Fitting a helical minibinder to a HEPN AbiU2-like domain

The chemical problem at this site was to cover aromatic rings that lie among charged side chains and loop backbone, without burying those polar groups unpaired. The target was a bacterial HEPN AbiU2-like domain-containing protein, and the binder a helical miniprotein of 64 residues. None of these binders was made or assayed, and all structures and outcomes were computed.

Target sequence: MFTVDSNFIGEFKTGDNINYNLKVLSVLYQSQCDAPSEDAPLFCKPIIISLTSVVEALLHDLFYRINNFTSEGVENIADEVLEAVREKTLDQFATYIDGAKKHKLLGEDDDLYDELHALRQVRNRIHIQNAKQILDRDEVRVFTPACQESAELALEQVIKHVSSSYMRSDFTQGYVDDFQLPWEERLTDEM

Starting binder: SVEEELMKLVEKLQEELEKSDYDKEKAFEILKKMREIVKENPDNEALKKYFHEIADDAFEKIFQ

Backbone model:
Amino acid sequence: MFTVDSNFIGEFKTGDNINYNLKVLSVLYQSQCDAPSEDAPLFCKPIIISLTSVVEALLHDLFYRINNFTSEGVENIADEVLEAVREKTLDQFATYIDGAKKHKLLGEDDDLYDELHALRQVRNRIHIQNAKQILDRDEVRVFTPACQESAELALEQVIKHVSSSYMRSDFTQGYVDDFQLPWEERLTDEM
Amino acid sequence: SVEEELMKLVEKLQEELEKSDYDKEKAFEILKKMREIVKENPDNEALKKYFHEIADDAFEKIFQ
Repeated sequence: MFTVDSNFIGEFKTGDNINYNLKVLSVLYQSQCDAPSEDAPLFCKPIIISLTSVVEALLHDLFYRINNFTSEGVENIADEVLEAVREKTLDQFATYIDGAKKHKLLGEDDDLYDELHALRQVRNRIHIQNAKQILDRDEVRVFTPACQESAELALEQVIKHVSSSYMRSDFTQGYVDDFQLPWEERLTDEM
Repeated sequence: SVEEELMKLVEKLQEELEKSDYDKEKAFEILKKMREIVKENPDNEALKKYFHEIADDAFEKIFQ
């Protein structure tokens, strides 16, 4: 388990809902750990869907801040980027990822944005009838431990980037509880 | 009660923010007092949720 500072959250109600979902994830991870080895993989689906939904909420909140605050908390974003984002309606997970990639809002690593799109496609399998040609028709081959690890890494990359790059004013400190992520940290803050 | 205390602060905040030339620093001080009340009552989830709704609306106006 590791902690990420919450001082980047634009909408406090969204931040509280993220914390609620991280608590749900903690329960799911504990249940996965306690389950017989033959049942442990069954927790991958609800865990992956929840991890990916938290990523979507984080991106939604970043664009909420860009659209609703003139500069507070987004001073690190160039004015021409803010104008470009504000002209478009970015209101879906796919368009959040594309907008962030276009303007490098989560950094320059194209592999991250590609992984976010892959996870978006996996999350859409919450609709059991949705067997797109891109993904394996068998859900047991989609919701795997490897996919869960990829979702954990993706969420860790996104939340750490927005926390370090898009901090809000000091007077918003402590309004939302800091985020507790219920797996082993992979990205250490050295340097 | 703590709910009555918070509601008095909400009224003061709304009165200030309705002015065309409201004092941003005064609004921040009221919000800080409200946050302290909420932090002193961590078991009161309804109080926290209500405060966050008010604060979200206030910050949207202040930072437009």

The binder faced the site with its second and third helices. Each variant was built on the best design so far, which I call the template.

The first variant was Arg35Lys/Glu53Ala. Binder Arg35, in helix 2, lay against target Tyr175 and hydrogen-bonded to the backbone of target Gln173, while Glu53, in helix 3, only grazed target Lys13. With these replacements, predicted binding dropped. The complex could not be placed reliably, and neither change can be blamed alone, though lysine may have been a poor substitute for the broad guanidinium group.

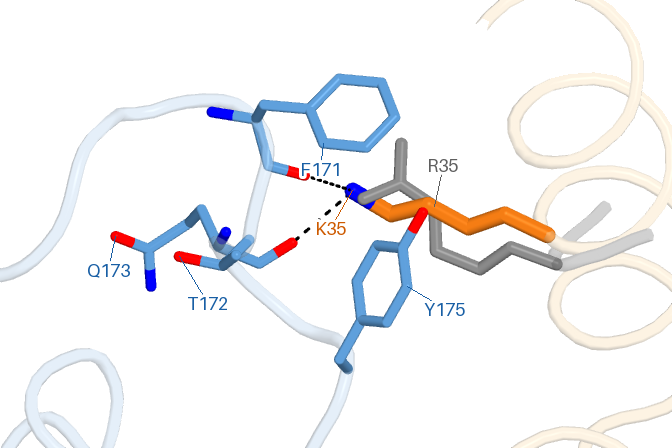
Arg35Lys near target Gln173 and Tyr175, with the old side chain gray, the new one orange and target residues blue. The close-ups each come from a single predicted structure, whose polar contacts are dashed; the text follows the consensus of the predictions, so the two can differ.

His52Glu replaced a helix 3 ring that touched target Phe12 and hydrogen-bonded to the target's Asp16 and Tyr175 backbone. The replacement compromised predicted affinity. No dependable pose emerged, but a carboxylate beside target Asp16 would probably be repelled, and the ring's packing would also be lost.

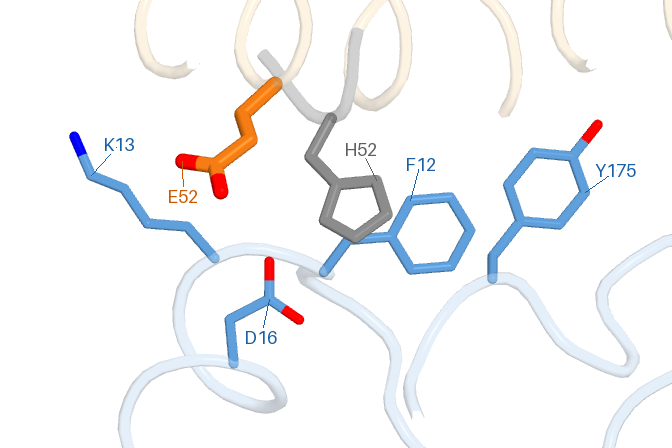
His52Glu beside target Phe12, Asp16 and Tyr175.

Phe28Tyr/Leu31Ile altered helix 2, where Phe28 rested on target Phe171 and Leu31 scarcely reached target Tyr175. With this pair the complex was predicted to be far more stable, and it became the template. Both new side chains met target Phe171, as did binder Lys32. Binder Arg35 moved its hydrogen bond to the backbone of target Gly174, while helix 3 gained some contact and lost some. Helix 2 may have seated better, though the two contributions cannot be separated.

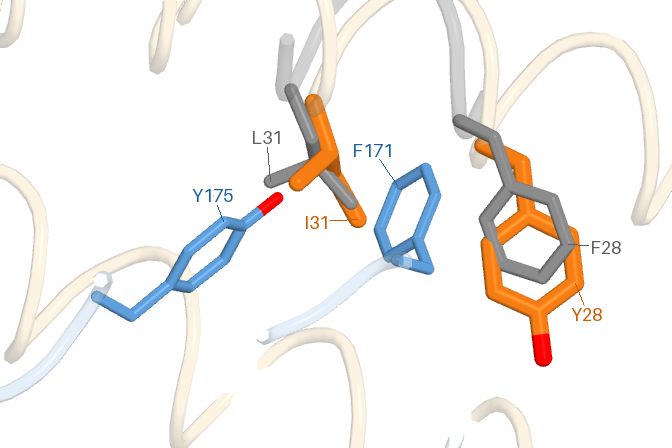
Phe28Tyr/Leu31Ile with target Phe171 and Tyr175.

Phe51Ile changed a helix 3 residue that leaned on target Tyr175. The modelled interaction lost much of the template's strength. There was no trustworthy pose to inspect, but I suspect that the shorter, branched isoleucine could not cover the tyrosine as a flat ring did.

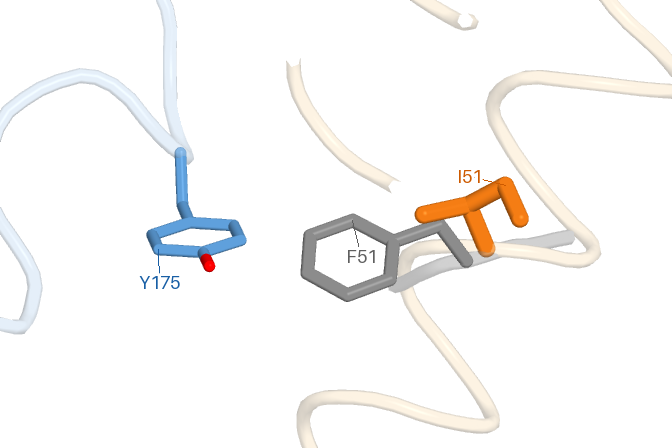
Phe51Ile next to target Tyr175.

Phe59Leu/Phe63Arg lay further along helix 3. Binder Phe59 sat among target Phe12, Phe171 and Thr172, and binder Phe63 against target Phe69 and Glu72. Predicted binding fell sharply, and the binder's position became uncertain. Removing both rings probably stripped away too much nonpolar surface, although either replacement could have dominated.

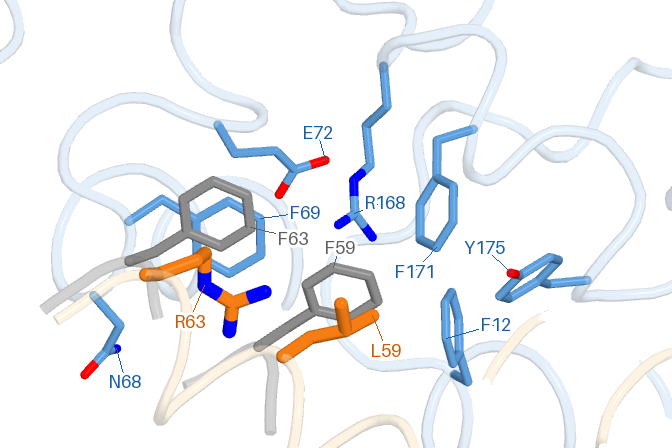
Phe59Leu/Phe63Arg among target Phe12, Phe69, Glu72 and Phe171.

Glu53Gln/Phe59Gln put amides in place of the glutamate touching target Lys13 and the ring beside target Phe12, Phe171 and Thr172. The pair severely compromised computed affinity, again leaving no reliable pose. A polar amide would plausibly be costly to bury among those rings, and losing the charge near the lysine may have added to the cost.

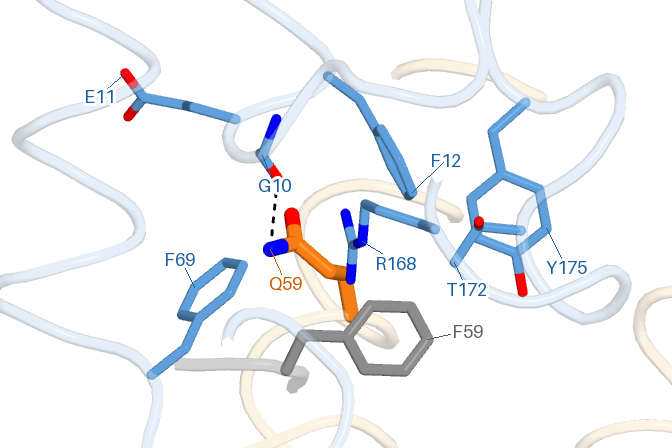
Phe59Gln with target Phe12, Phe69, Thr172 and Tyr175.

His52Tyr replaced a histidine that now touched target Phe12, Asp16 and Val176 and retained its hydrogen bonds. With tyrosine, the complex was expected to be less stable. The new ring contacted target Phe12, Asp16 and Tyr175 and kept the bond to the Tyr175 backbone, but not the one to Asp16, and binder Glu53 left target Lys13. Those losses, or the longer side chain, may have outweighed contacts recovered elsewhere.

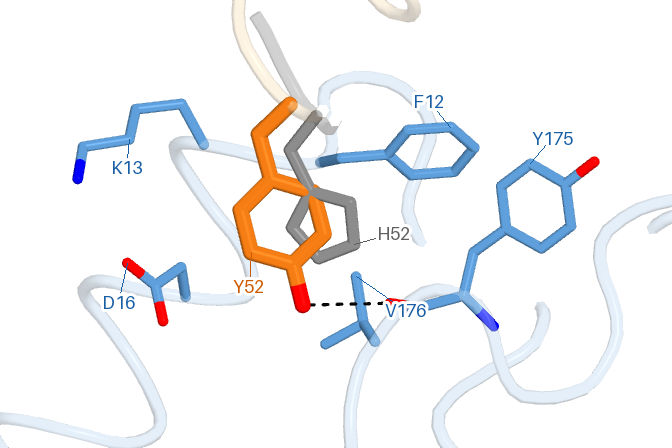
His52Tyr beside target Phe12, Asp16, Tyr175 and Val176.

Phe63Leu exchanged the ring at the end of helix 3 that lay on target Phe69 and Glu72. The predicted interaction gained strength over the template, and Leu63 was carried forward. Leucine kept both contacts, and its backbone hydrogen-bonded to that of target Thr70. In this setting, a smaller hydrophobic side chain may have eased the helix end against the target loop.

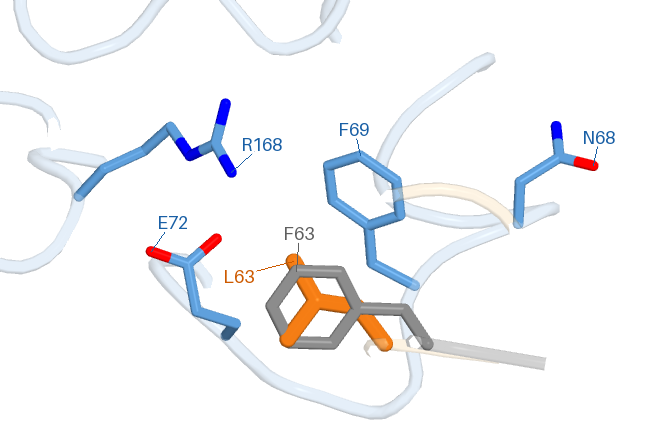
Phe63Leu against target Phe69 and Glu72.

Lys49Ser/Glu53Asp shortened two helix 3 side chains. Binder Lys49 had only brushed target Lys13 and Asp16, whereas binder Glu53 formed a salt bridge with that lysine. Predicted binding rose, and both replacements entered the template. Asp53 preserved the bridge, and Ser49 hydrogen-bonded to target Lys13 through both side chain and backbone. Binder Ile31 also reached target Tyr175. The target lysine probably benefited from trading a like-charged neighbor for a hydrogen-bond partner, though serine was never tried alone.

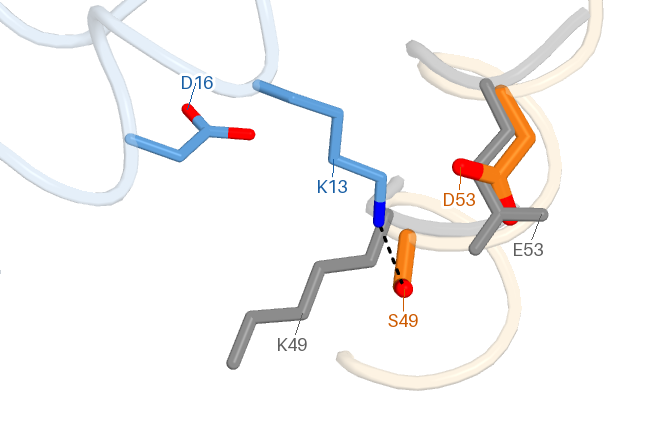
Lys49Ser/Glu53Asp with target Lys13 and Asp16.

Lys32Val/His52Asp changed the helix 2 lysine lying on target Phe171 and the histidine that engaged target Phe12, Asp16 and the Tyr175 backbone. Together they greatly reduced predicted affinity. No credible pose remained, but the result echoed His52Glu and suggested again that an acid is unwelcome beside target Asp16. The valine's share is unknown.

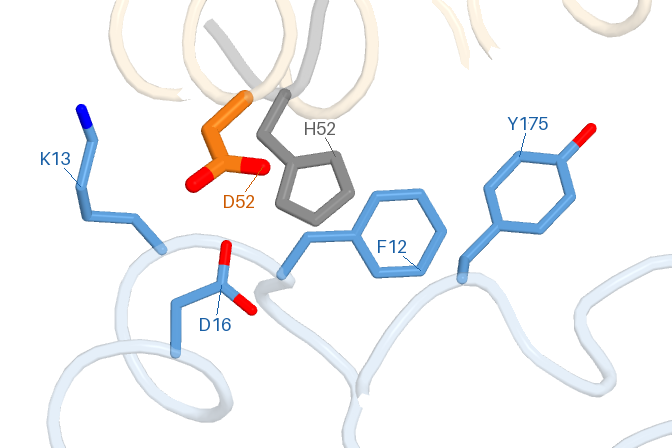
His52Asp near target Phe12, Asp16 and Tyr175.

Arg35His/His52Phe/Glu60Val spanned both helices. Binder Arg35 hydrogen-bonded to the target backbone at Gln173 and Gly174, binder His52 to the target's Asp16 and Tyr175 backbone, and Glu60, in helix 3, to target Tyr64. With all three replaced, the complex was predicted to be more stable, and this became the template. His35 lay on target Tyr175 and took over the bond to its backbone, Phe52 covered target Phe12, Asp16 and Tyr175, and Val60 met target Phe69. Binder Lys48 switched its salt bridge from target Asp177 to Asp16. Neighbors thus seemed to assume the old histidine's polar duties, which might explain why phenylalanine was accommodated here while tyrosine alone was not.

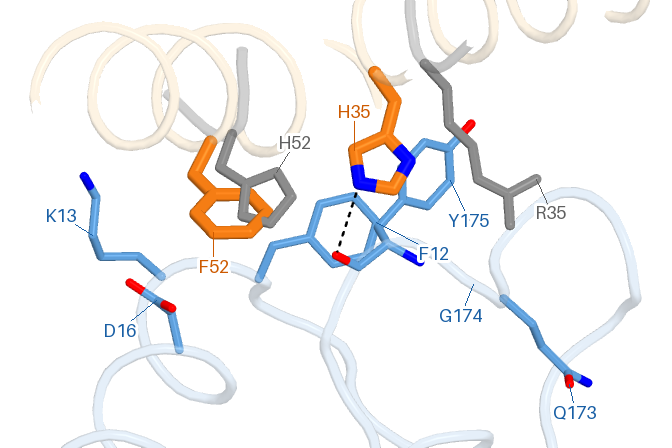
Arg35His/His52Phe with target Phe12, Asp16, Gln173, Gly174 and Tyr175.

Ser20Pro/Ala46Asp affected a binder loop and an early position in helix 3, neither in lasting contact with the target. The modelled interaction kept about the same strength, so the template stayed. The new residues did not engage the target either, which probably explains the indifference.

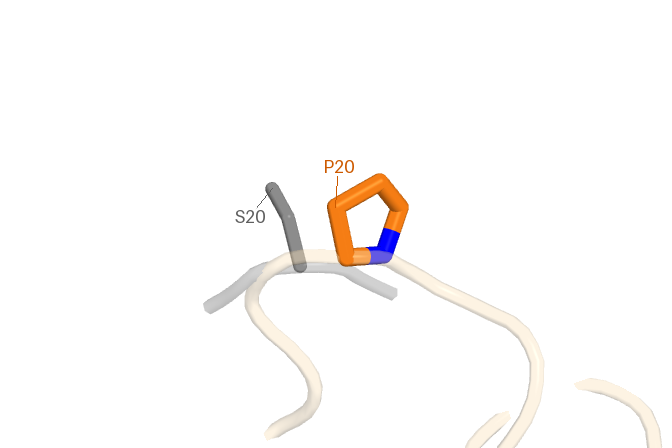
Ser20Pro, with no target residue near enough to show.

Leu63Phe/Gln64Asn changed the binder's C terminus. Leu63 touched target Phe69 and Glu72 and made backbone hydrogen bonds with target Thr70 and Ser71, while Gln64 skimmed the same stretch. Predicted binding stayed roughly level, and the template was retained. Phe63 kept those interactions and added target Thr172, and Asn64 rested on target Asn68. A ring was therefore compatible with the backbone pairing, and leucine's earlier advantage apparently depended on its surroundings.

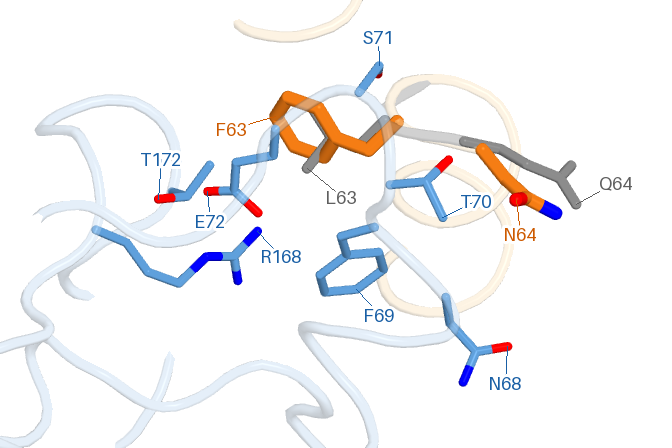
Leu63Phe/Gln64Asn along target Asn68 to Glu72, with Thr172 nearby.

Ile31Leu/Leu63Asp replaced the isoleucine on target Tyr175 and the leucine on target Phe69 and Glu72. These replacements compromised predicted affinity. Leu31 hardly reached the tyrosine, and Asp63 hydrogen-bonded along the target loop from Thr70 to Gly73 but sat close to its Glu72. Repulsion and the cost of dehydrating a carboxylate may have exceeded the value of those bonds, with looser helix 2 packing possibly contributing.

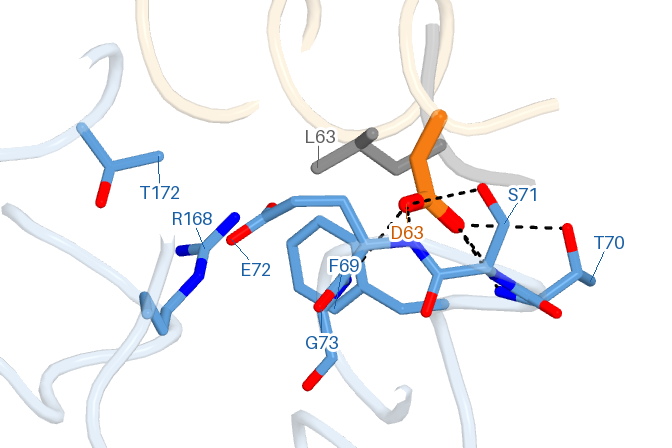
Leu63Asp beside the target loop from Phe69 to Gly73.

In Glu25Leu/Ile31Met/Val60Met, the helix 2 glutamate had no persistent target partner, the isoleucine touched target Tyr175 and the valine target Phe69. The complex was computed to be about as stable as before, and the changes were not kept. Leu25 reached target Phe171, Met31 stayed on target Tyr175, and Met60 shifted to target Tyr64 and Asn68. The contacts do not explain why the added packing brought no clear gain.

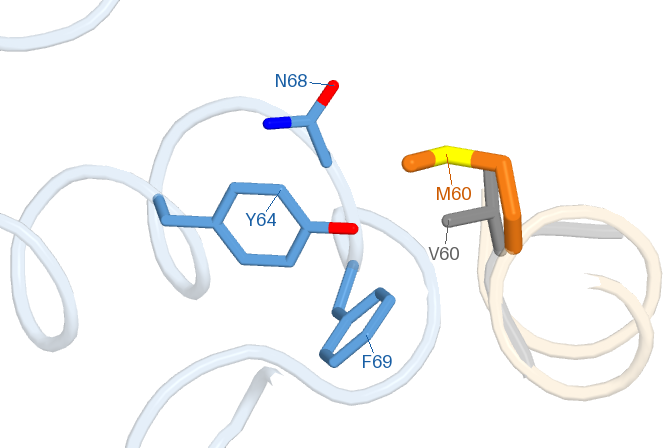
Val60Met with target Tyr64, Asn68 and Phe69.

Ser49Ala/Phe59Tyr changed the serine bonded to target Lys13 and the ring now surrounded by target Phe12, Phe69, Thr172 and Tyr175. The predicted interaction lost strength against the template. Ala49 kept only the backbone bond to the lysine, while Tyr59 retained its packing and hydrogen-bonded to the target's Tyr175 and Phe171 backbone. The serine hydroxyl may have been missed, or the tyrosine hydroxyl may have cost more to bury than its bonds repaid.

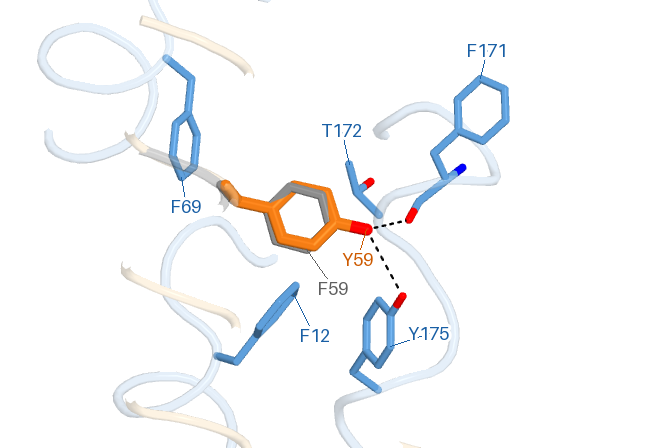
Phe59Tyr among target Phe12, Phe69, Phe171, Thr172 and Tyr175.

The best design overall carried Phe28Tyr/Leu31Ile/Arg35His/Lys49Ser/His52Phe/Glu53Asp/Glu60Val/Phe63Leu. It was predicted to bind far better than the start, with a confidently modelled interface.

Final binder: SVEEELMKLVEKLQEELEKSDYDKEKAYEIIKKMHEIVKENPDNEALKSYFFDIADDAFVKILQ

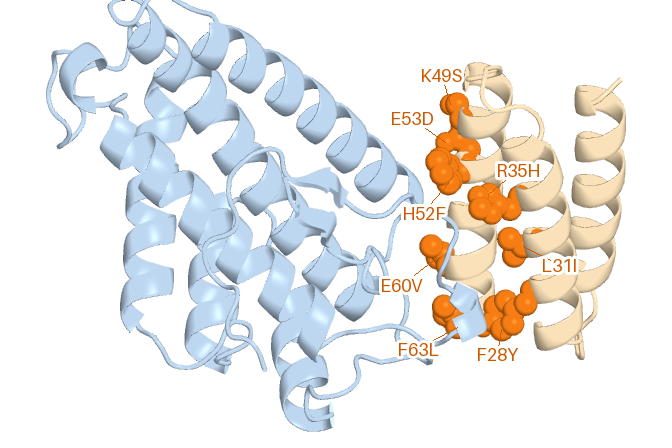
The final complex, with the target pale blue, the binder pale orange and side chains that differ from the start as orange spheres.

Taken together, the predictions favored an aromatic core on binder helix 3, with Phe51, Phe52 and Phe59 covering target Phe12 and Tyr175, and nonpolar residues at binder positions 60 and 63 extending it toward target Phe69. On helix 2 they favored Tyr28 against target Phe171, and Ile31 and His35 against target Tyr175. Polar partners accompanied this packing: binder Ser49 and Asp53 for target Lys13, binder Lys48 for target Asp16, and hydrogen bonds to the target backbone from binder His35, the unvaried Asp56 and the main chain at position 63. Most of these preferences came from combined replacements and are best read as sets. The predictions disfavored giving up phenylalanine at binder position 51 or 59, an acid at 52 and a charge at 63, and extra hydrogen bonds were no guarantee of a better design.